The target is a repressor protein from Virgibacillus sp. SK37, and the sequence used here may be only one domain of it. The site is mostly helical, with some adjoining loops, and mixes nonpolar side chains and glycines with polar and charged groups. The binder is a nanobody of 120 residues. All structures and effects on binding described here are predicted by computation, and none comes from experiment.

Target sequence: MRWMRLKRGFTLSQVADGLGISTNYVSQLERGERKVTDDLVVSFAKLYNIDEDILFWKSGKIPLGVRKLIVNDKSLQEALSKLYKSRQ

Starting nanobody: QVQLVESGGGLVQAGGSLRLSCAASGSSLDVYTLGWYRQAPGKQREVVATSSLLGITKYADSVKGRFTISRDNDKNTVDLQMNNLKPEDTADYYCRARRYVPGASIYEYWGQGTQVTVSS

A model of the two together, with the target as the first chain:
């Protein structure tokens, strides 16, 4: 997380200001001391101008669009369940 | 480029309400931090309300509990609901959109303003 900020030339203060949170909170998120919520992933993606889906995957999360696709497609749900069970 | 246009200003009696609206064109507001500012004649421009990328709102102490900033990304607008207006709220009101970009540059866009006059 910190490398993403530094690579883009942002300070902690600039990120904190854009998100509307404290610099200490941004630092805690970057060090993994706080959970990164879905809203935070979306906001970081907007701030850093990166693909939201990429940032979701890097955060260990399924992108929101992928979640909606799965929830609305029973054939896909069945296929994914079958696949994951075969890999146990 | 974002172009911002404010509307909803006017003359209102003290204790009354107004809703200001700021419509954007040229780009989506969802990547900008947003704010409403005001400037009375002979005074410096001051912040009234801001909304962060997370949707966290902050207000000047003088308007807390009376004003509400809201954004609507579908309509590409940011509004200011102003309740219990006081003569001290008389000013030109300006909408601002601000974005940090790589390399620590700041892009900032302002509307032309809308006048609010609160009569005693």
């Amino acid at each position: 997380m910190r490398w993403m900020r530094l690579k883009r030339g942002f300070t902690l203060s600039q990120v904190a200001d854009g998100l509307g949170i404290s610099t200490n909170y941004v630092s805690q998120l970057e060090r993994g001391e706080r959970k990164v919520t879905d809203d935070l992933v979306v906001s970081f993606a907007k701030l850093y101008n990166i693909d939201e889906d990429i940032l979701f995957w890097k955060s260990g999360k399924i992108p929101l669009g992928v979640r909606k696709l799965i929830v609305n497609d029973k054939s896909l749900q069945e296929a994914l369940s079958k696949l994951y069970k075969s890999r146990q | 480029q974002v172009q911002l246009v404010e509307s909803g200003g006017g003359l209102v009696q003290a204790g009354g309400s107004l809703r200001l609206s700021c419509a954007a064109s040229g780009s989506s507001l969802d990547v900008y931090t947003l704010g409403w500012y005001r400037q009375a004649p002979g005074k410096q421009r001051e912040v009234v309300a801001t909304s962060s990328l997370l949707g966290i709102t902050k207000y000047a102490d003088s308007v807390k509990g009376r004003f509400t900033i809201s954004r609507d990304n579908d309509k590409n607008t940011v509004d200011l609901q102003m309740n219990n207006l006081k003569p001290e709220d008389t000013a030109d009101y300006y909408c601002r959109a601000r974005r940090y970009v790589p390399g620590a540059s700041i892009y900032e866009y302002w509307g032309q303003g809308t006048q609010v006059t609160v009569s005693s």

Residues are numbered sequentially along each chain, not by an antibody scheme. Every substitution is in the nanobody, and each variant is built on the best design so far and compared with it. At the start, CDR1 meets the target's Gly18 and Lys46, CDR2 lies against its Gly18, Leu19 and the helix from Asp39 to Leu47, and CDR3 reaches its Arg8, Phe10, Gln14 and Asp17.

We begin in CDR2 with Leu53 to Ile. The leucine packs against the target's Gly18 and Leu47, and its backbone forms hydrogen bonds with Ser43 and the backbone of Gly18. Predicted affinity is lower, and the starting design stays. The variant has no reliable pose to inspect. Isoleucine is just as large but branches next to the backbone, so shape may matter here.

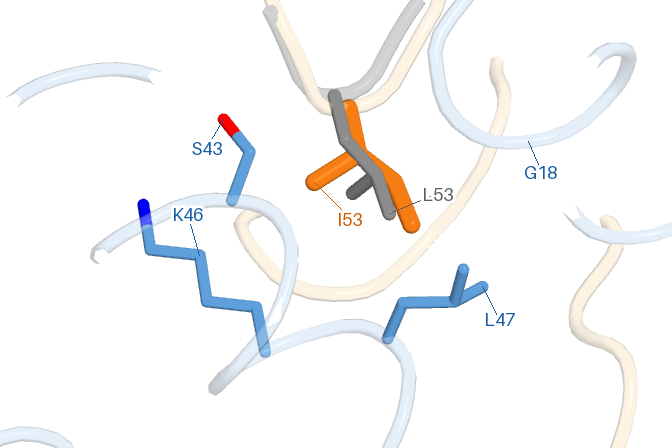
Leu53 to Ile near the target's Gly18, Ser43, Lys46 and Leu47, with the old side chain gray, the new one orange and target residues blue. Throughout, dashed lines are the polar contacts of just the one model drawn; some don't hold up in repeat predictions, and the text doesn't count them.

The next variant pairs Leu53 to Asn with Tyr100 to Trp. Leu53 has the contacts just described, while Tyr100, in CDR3, rests on the target's Phe10, Gln14 and Asp17 and hydrogen-bonds to Asp17. The pair is far inferior by the score. No dependable pose emerges. Asparagine gives up nonpolar surface, and tryptophan is bulkier and lacks the hydroxyl, so either could be responsible.

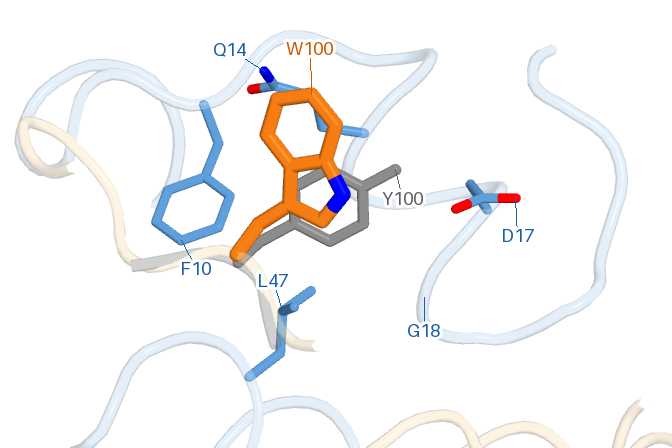
Tyr100 to Trp, overlaid on the earlier pose, with the target's Phe10, Gln14, Asp17 and Leu47.

Pro102 to Asn changes a CDR3 residue that packs against the target's Phe10. Predicted affinity is higher, and this becomes the best design so far. The asparagine only grazes the target's Arg8, and the binder's Tyr100 stops packing on Asp17 while keeping its hydrogen bond. These contacts do not explain the gain. Removing the proline ring may free the loop to settle more comfortably.

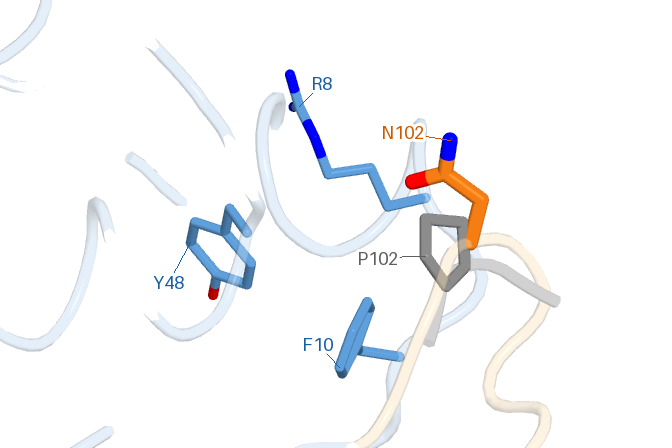
Pro102 to Asn beside the target's Arg8, Phe10 and Tyr48.

With Asn102 in place, consider Tyr100 to Arg. The tyrosine now lies against the target's Phe10, Gln14 and Leu47, still bonded to Asp17. This variant is far inferior by the score, and it cannot be placed on the target with confidence. Arginine could in principle pair with Asp17, but it is probably a poor replacement for a flat ring among nonpolar neighbors.

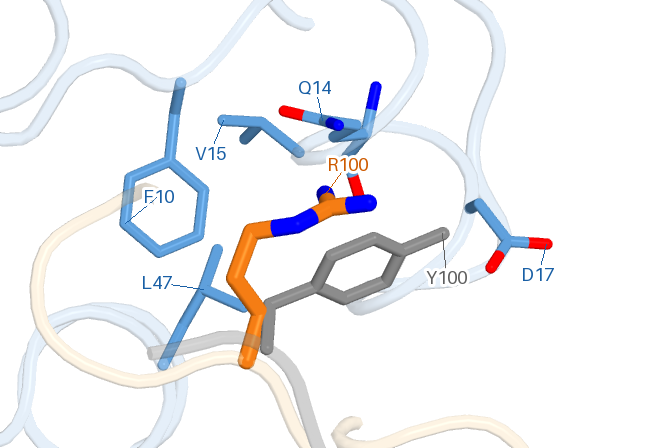
Tyr100 to Arg, overlaid on the earlier pose, with the target's Phe10, Gln14, Asp17 and Leu47.

Now Leu54 to Thr is combined with Tyr100 to Ser. Leu54, in CDR2, packs among the target's Leu19, Asp39, Leu40 and Ser43, and Tyr100 covers the patch around Phe10. Predicted affinity is much lower, and the pose is uncertain. Both replacements are small and polar, so two packing surfaces probably shrink at once, in shares we cannot separate.

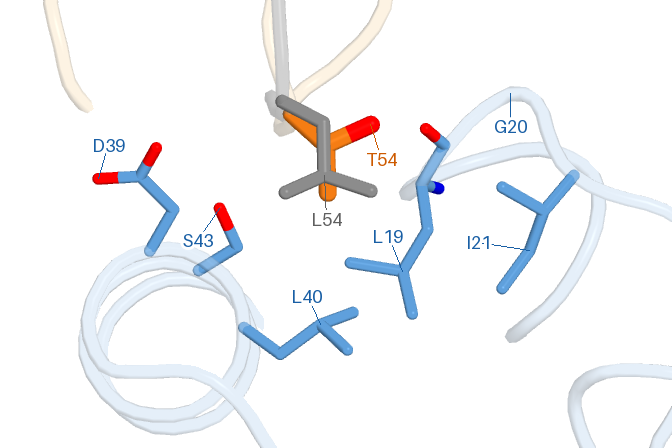
Leu54 to Thr, overlaid on the earlier pose, with the target's Leu19, Asp39, Leu40 and Ser43.

Ser52 to Asn concerns a small CDR2 residue that touches the target's Leu19 and hydrogen-bonds to its backbone. By the score, the variant is far inferior. It has no trustworthy pose. Asparagine can also form hydrogen bonds, but its longer side chain may not fit so close to the target's main chain.

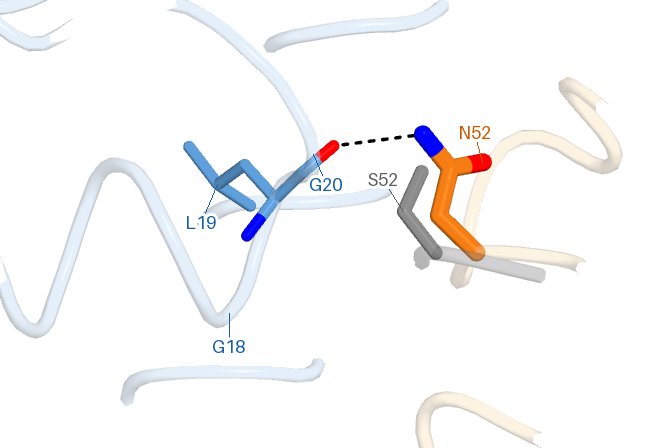
Ser52 to Asn beside the target's Gly18, Leu19 and Gly20.

Leu53 to Arg returns to the leucine lying on the target's Gly18 and Leu47. Predicted affinity is much lower, with no well-defined pose. A long, charged side chain is likely to be costly against this nonpolar surface, particularly with the target's positive Lys46 nearby.

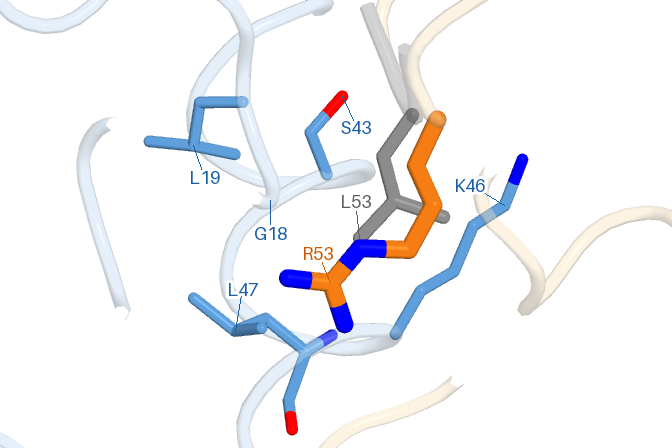
Leu53 to Arg, overlaid on the earlier pose, with the target's Gly18, Ser43, Lys46 and Leu47.

Take next Val31 to Thr together with Leu53 to Ile. Val31, in CDR1, packs on the target's Lys46, and Leu53 holds its usual place by Gly18. The combination is far inferior by the score. Thr31 still meets Lys46. Ile53 keeps the bond to Gly18 and packs on Gly18, Ser43, Lys46 and Leu47, but its backbone bond to Ser43 is gone. Elsewhere the binder's Thr33 leaves Gly18, and its Gly103 gains a backbone bond to the target's Gly9. The binder seems to shift, though neither substitution alone can be blamed for the whole loss.

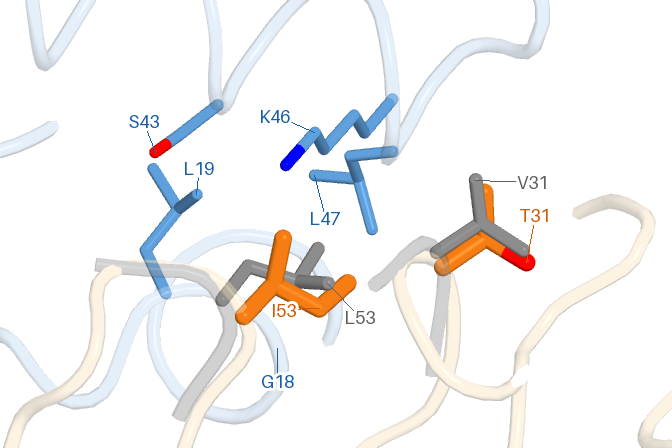
Leu53 to Ile and Val31 to Thr, with the target's Gly18, Ser43, Lys46 and Leu47.

Another variant joins Ile56 to Ser with Gly103 to Phe. Ile56, in CDR2, only brushes the target's Leu19, Gly20 and Ile21, while Gly103, in CDR3, makes a backbone-to-backbone hydrogen bond with its Arg8. Predicted affinity is much lower, and no convincing pose is found. A phenyl ring may obstruct the close approach that glycine allows, but the serine could also contribute.

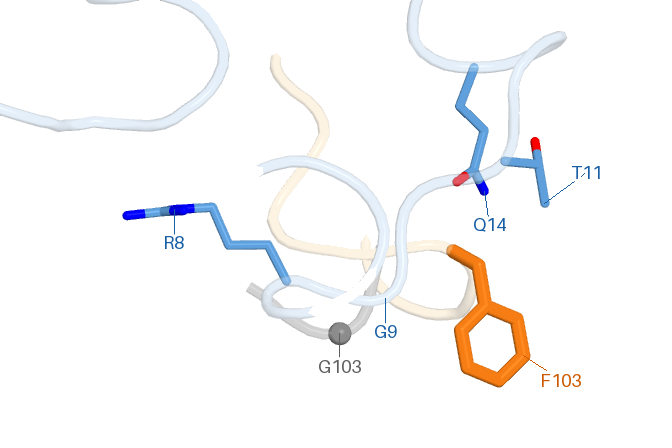
Gly103 to Phe, overlaid on the earlier pose, with the target's Arg8, Gly9, Thr11 and Gln14.

Gly103 to Leu alters that same glycine, bonded to the target's Arg8, on its own. The result is far inferior by the score. Leu103 packs on the target's Gly9 and bonds to that residue's backbone instead of Arg8. The loop appears to need glycine's small size or backbone freedom, and the added packing does not compensate.

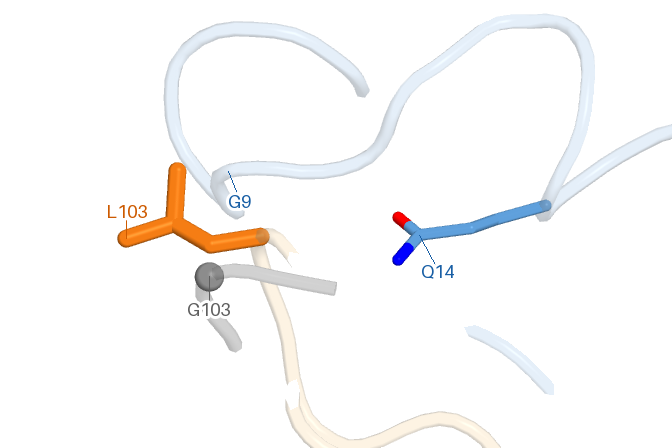
Gly103 to Leu near the target's Gly9 and Gln14, with the old binder overlaid on the new pose.

Val101 to Ile adds one carbon to a CDR3 residue in slight contact with the target's Phe10. Predicted affinity is essentially unchanged, and the best design so far keeps its valine. The isoleucine makes no consistent contact with the target, which suggests that this side chain contributes little to the interface.

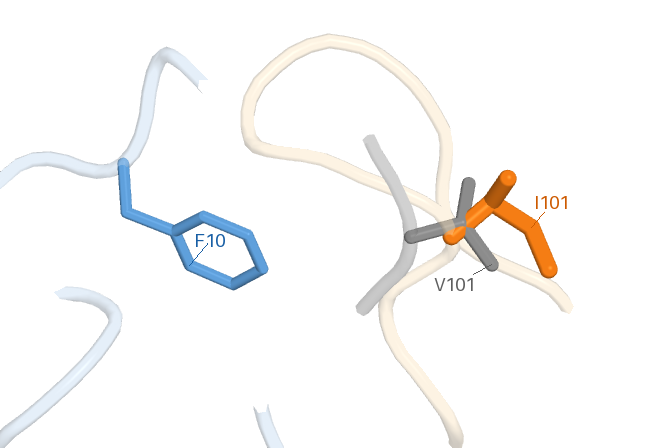
Val101 to Ile near the target's Phe10.

Next door, Asn102 to Phe replaces the residue that grazes the target's Arg8. This variant is inferior by the score. The ring does pack against Arg8, so additional contact is not enough. A large nonpolar group at the edge of the site may remain too exposed to be worthwhile.

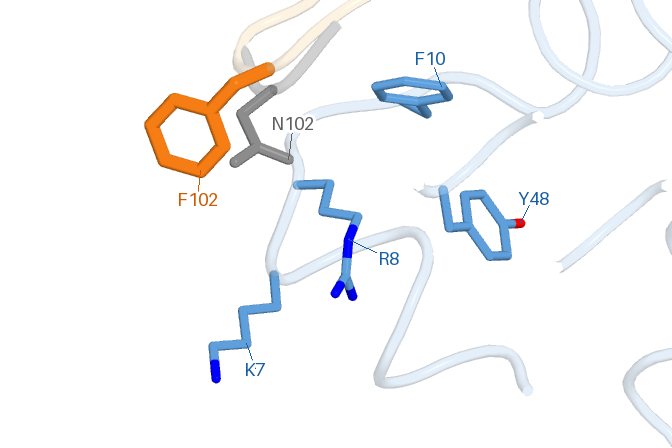
Asn102 to Phe with the target's Lys7, Arg8, Phe10 and Tyr48.

Leu53 to Pro is tried with Ala104 to Thr. Leu53 uses both side chain and backbone around the target's Gly18 and Ser43, whereas Ala104, in CDR3, lightly touches its Arg8 and Gly9. Predicted affinity is much lower, and the pose is unresolved. Proline has no backbone NH to donate and restricts the loop, making it the likelier cause, although the threonine is not tested separately.

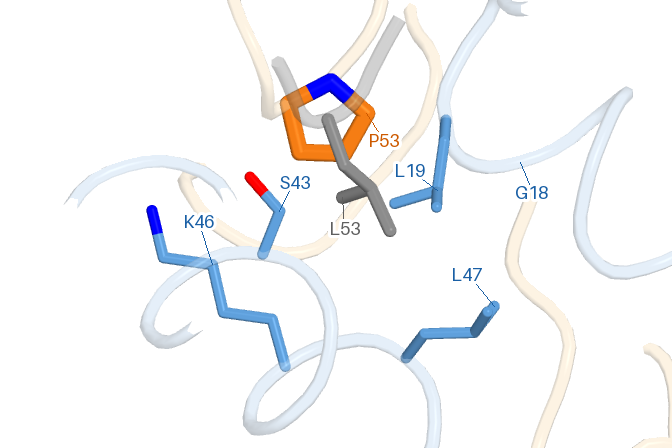
Leu53 to Pro, overlaid on the earlier pose, with the target's Gly18, Ser43, Lys46 and Leu47.

We turn to Thr33 to Ile with Arg98 to Lys. Thr33, in CDR1, packs on the target's Gly18, and Arg98, in CDR3, hardly reaches its Asp17. The variant is superior by the score, and both substitutions are carried forward. Ile33 still covers Gly18, Lys98 forms a salt bridge with Asp17, and the binder's Ile56 now packs on the target's Gly20. Glycine leaves an open surface that may suit a nonpolar partner, and lysine seems to place its charge better. Either or both could supply the gain.

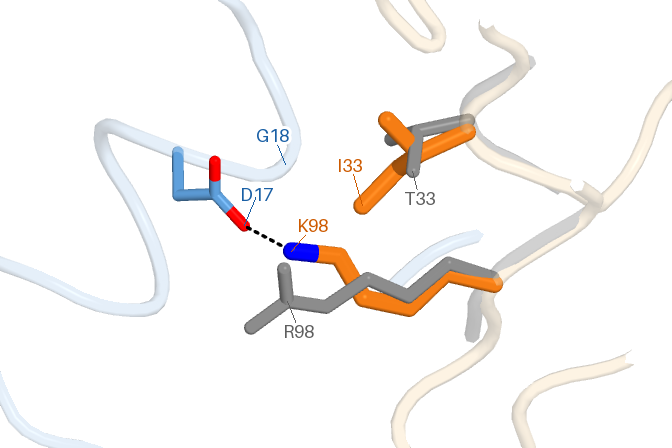
Thr33 to Ile and Arg98 to Lys, with the target's Asp17 and Gly18.

On this new background, Leu54 to Ile reshapes the side chain set among the target's Leu19, Asp39, Leu40 and Ser43. Predicted affinity is much lower. Ile54 keeps Asp39 and Ser43 but loses both target leucines. The binder's Leu53 also loses its bond to Ser43, although Ile33 gains contact with the target's Asp17. Leucine's branch, farther from the backbone, probably reaches nonpolar surface that isoleucine misses.

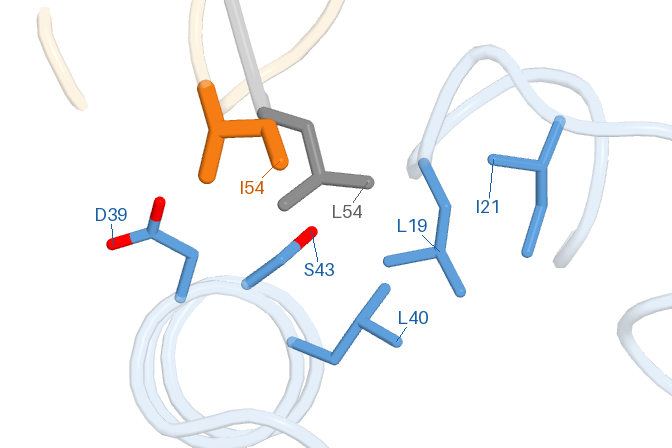
Leu54 to Ile with the target's Leu19, Asp39, Leu40 and Ser43.

In CDR3, Arg99 to Gln accompanies Asn102 to Lys. Arg99 hydrogen-bonds to the target's Asn49, and Asn102 just brushes its Arg8 and Phe10. Together they are inferior by the score. Gln99 has no lasting target contact, Lys102 touches as lightly as the asparagine did, and the binder's Gly103 loses a backbone bond to the target's Gln14. The missing bonds may explain this, as may a new positive charge near Arg8.

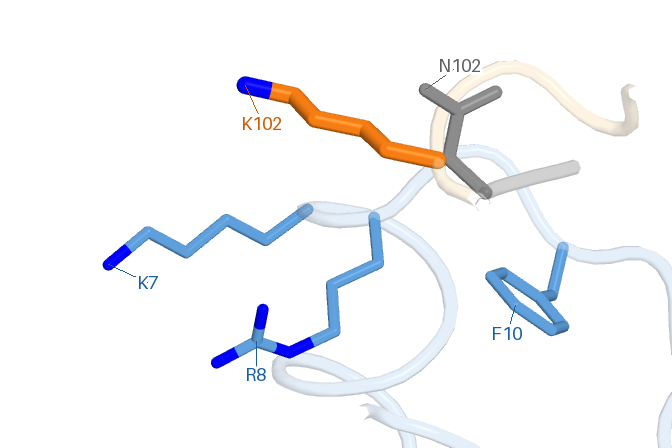
Asn102 to Lys with the target's Lys7, Arg8 and Phe10.

Leu53 to Ile is now made alone on the current background, where the leucine packs on the target's Gly18, Lys46 and Leu47 and bonds to Gly18 and Ser43. Predicted affinity is lower. Ile53 retains that packing and the Gly18 bond, but packs on Ser43 instead of bonding to it. The binder's Ile33 gains contact with the target's Asp17, while three binder residues lose contacts: Asp30 its bond to Lys46, Arg99 its bond to Asn49, and Tyr100 its packing on Leu47. A small change of shape here seems to disturb all three loops.

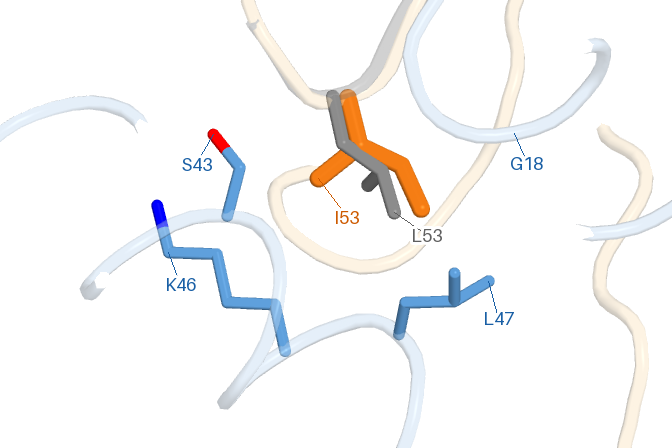
Leu53 to Ile with the target's Gly18, Ser43, Lys46 and Leu47.

In CDR1, Asp30 to Ser is paired with Ile33 to Thr. Asp30 bonds through its backbone to the target's Lys46, and Ile33 lies on its Gly18. The score marks this variant as inferior. Both contacts survive, so they do not account for the difference. Losing a negative charge near Lys46 or nonpolar bulk over Gly18 could each matter.

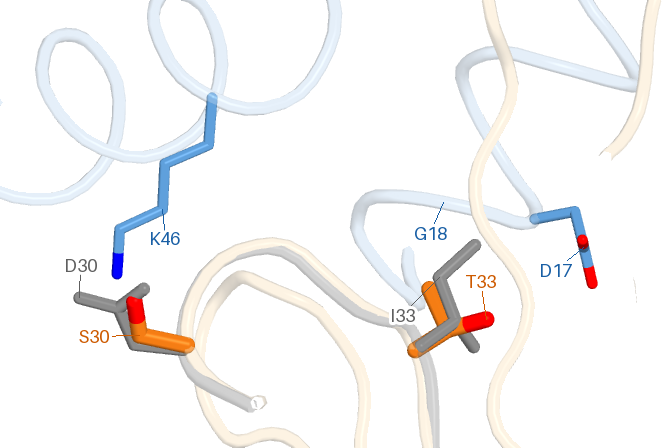
Ile33 to Thr and Asp30 to Ser, with the target's Asp17, Gly18 and Lys46.

Leu54 to Ser shortens the side chain that packs on the target's Leu19, Asp39, Leu40 and Ser43. Predicted affinity is much lower. Ser54 hydrogen-bonds to the backbone of Leu19, its own backbone bonds to Ser43, and the binder's Ile33 gains contact with the target's Asp17. The leucine's packing is gone, however, and new hydrogen bonds apparently cannot replace it.

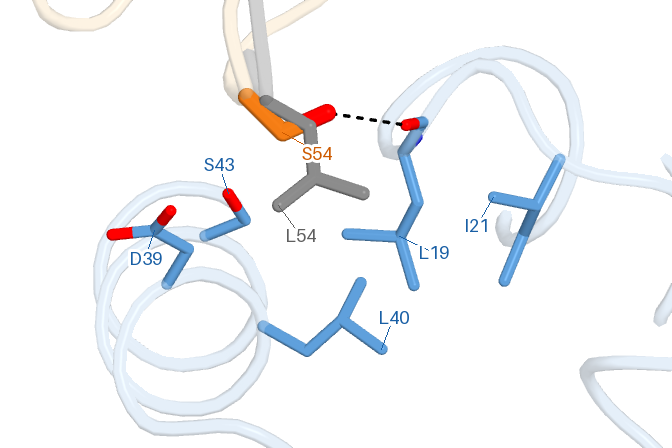
Leu54 to Ser with the target's Leu19, Asp39, Leu40 and Ser43.

The best design overall carries Pro102 to Asn, Thr33 to Ile and Arg98 to Lys. Its predicted affinity is much higher than that of the starting nanobody, and its interface is modelled with confidence.

Final nanobody: QVQLVESGGGLVQAGGSLRLSCAASGSSLDVYILGWYRQAPGKQREVVATSSLLGITKYADSVKGRFTISRDNDKNTVDLQMNNLKPEDTADYYCRAKRYVNGASIYEYWGQGTQVTVSS

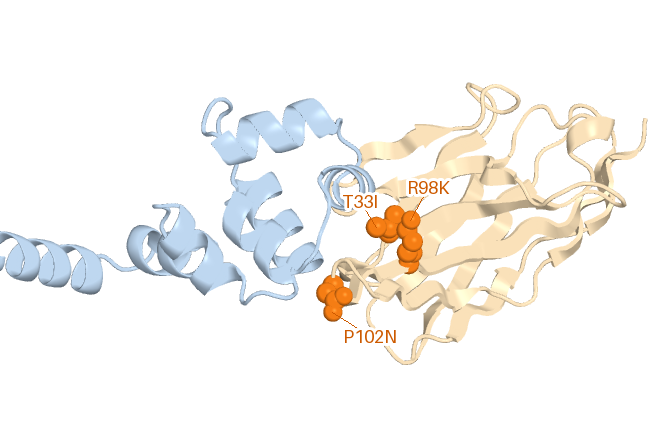
The whole final complex, with the target pale blue, the binder pale orange and side chains that differ from the start as orange spheres.

Against this target, the predictions favor a CDR2 with a small hydrogen-bonding serine at 52 and leucines at 53 and 54. Leu53 covers the target's Gly18 and Leu47 while making two backbone bonds, and Leu54 reaches the target's Leu19 and Leu40. Even isoleucine is disfavored at both positions, and no variant with a polar, charged or proline replacement there holds up.

In CDR3, the predictions favor tyrosine at 100, lying on the target's Phe10 and bonding to its Asp17, and glycine at 103, bonding to the backbone of its Arg8. Bulk at 103 is best avoided. Position 102 does better with asparagine than with proline or phenylalanine, while 101 accepts valine or isoleucine. Isoleucine at 33 over the target's Gly18 and lysine at 98 opposite its Asp17 are favored as a pair, and the binder's Asp30 and Arg99 are worth keeping, though none of these four is tested alone. Throughout, the predictions favor preserving the close fit of these loops over adding contacts that disturb it.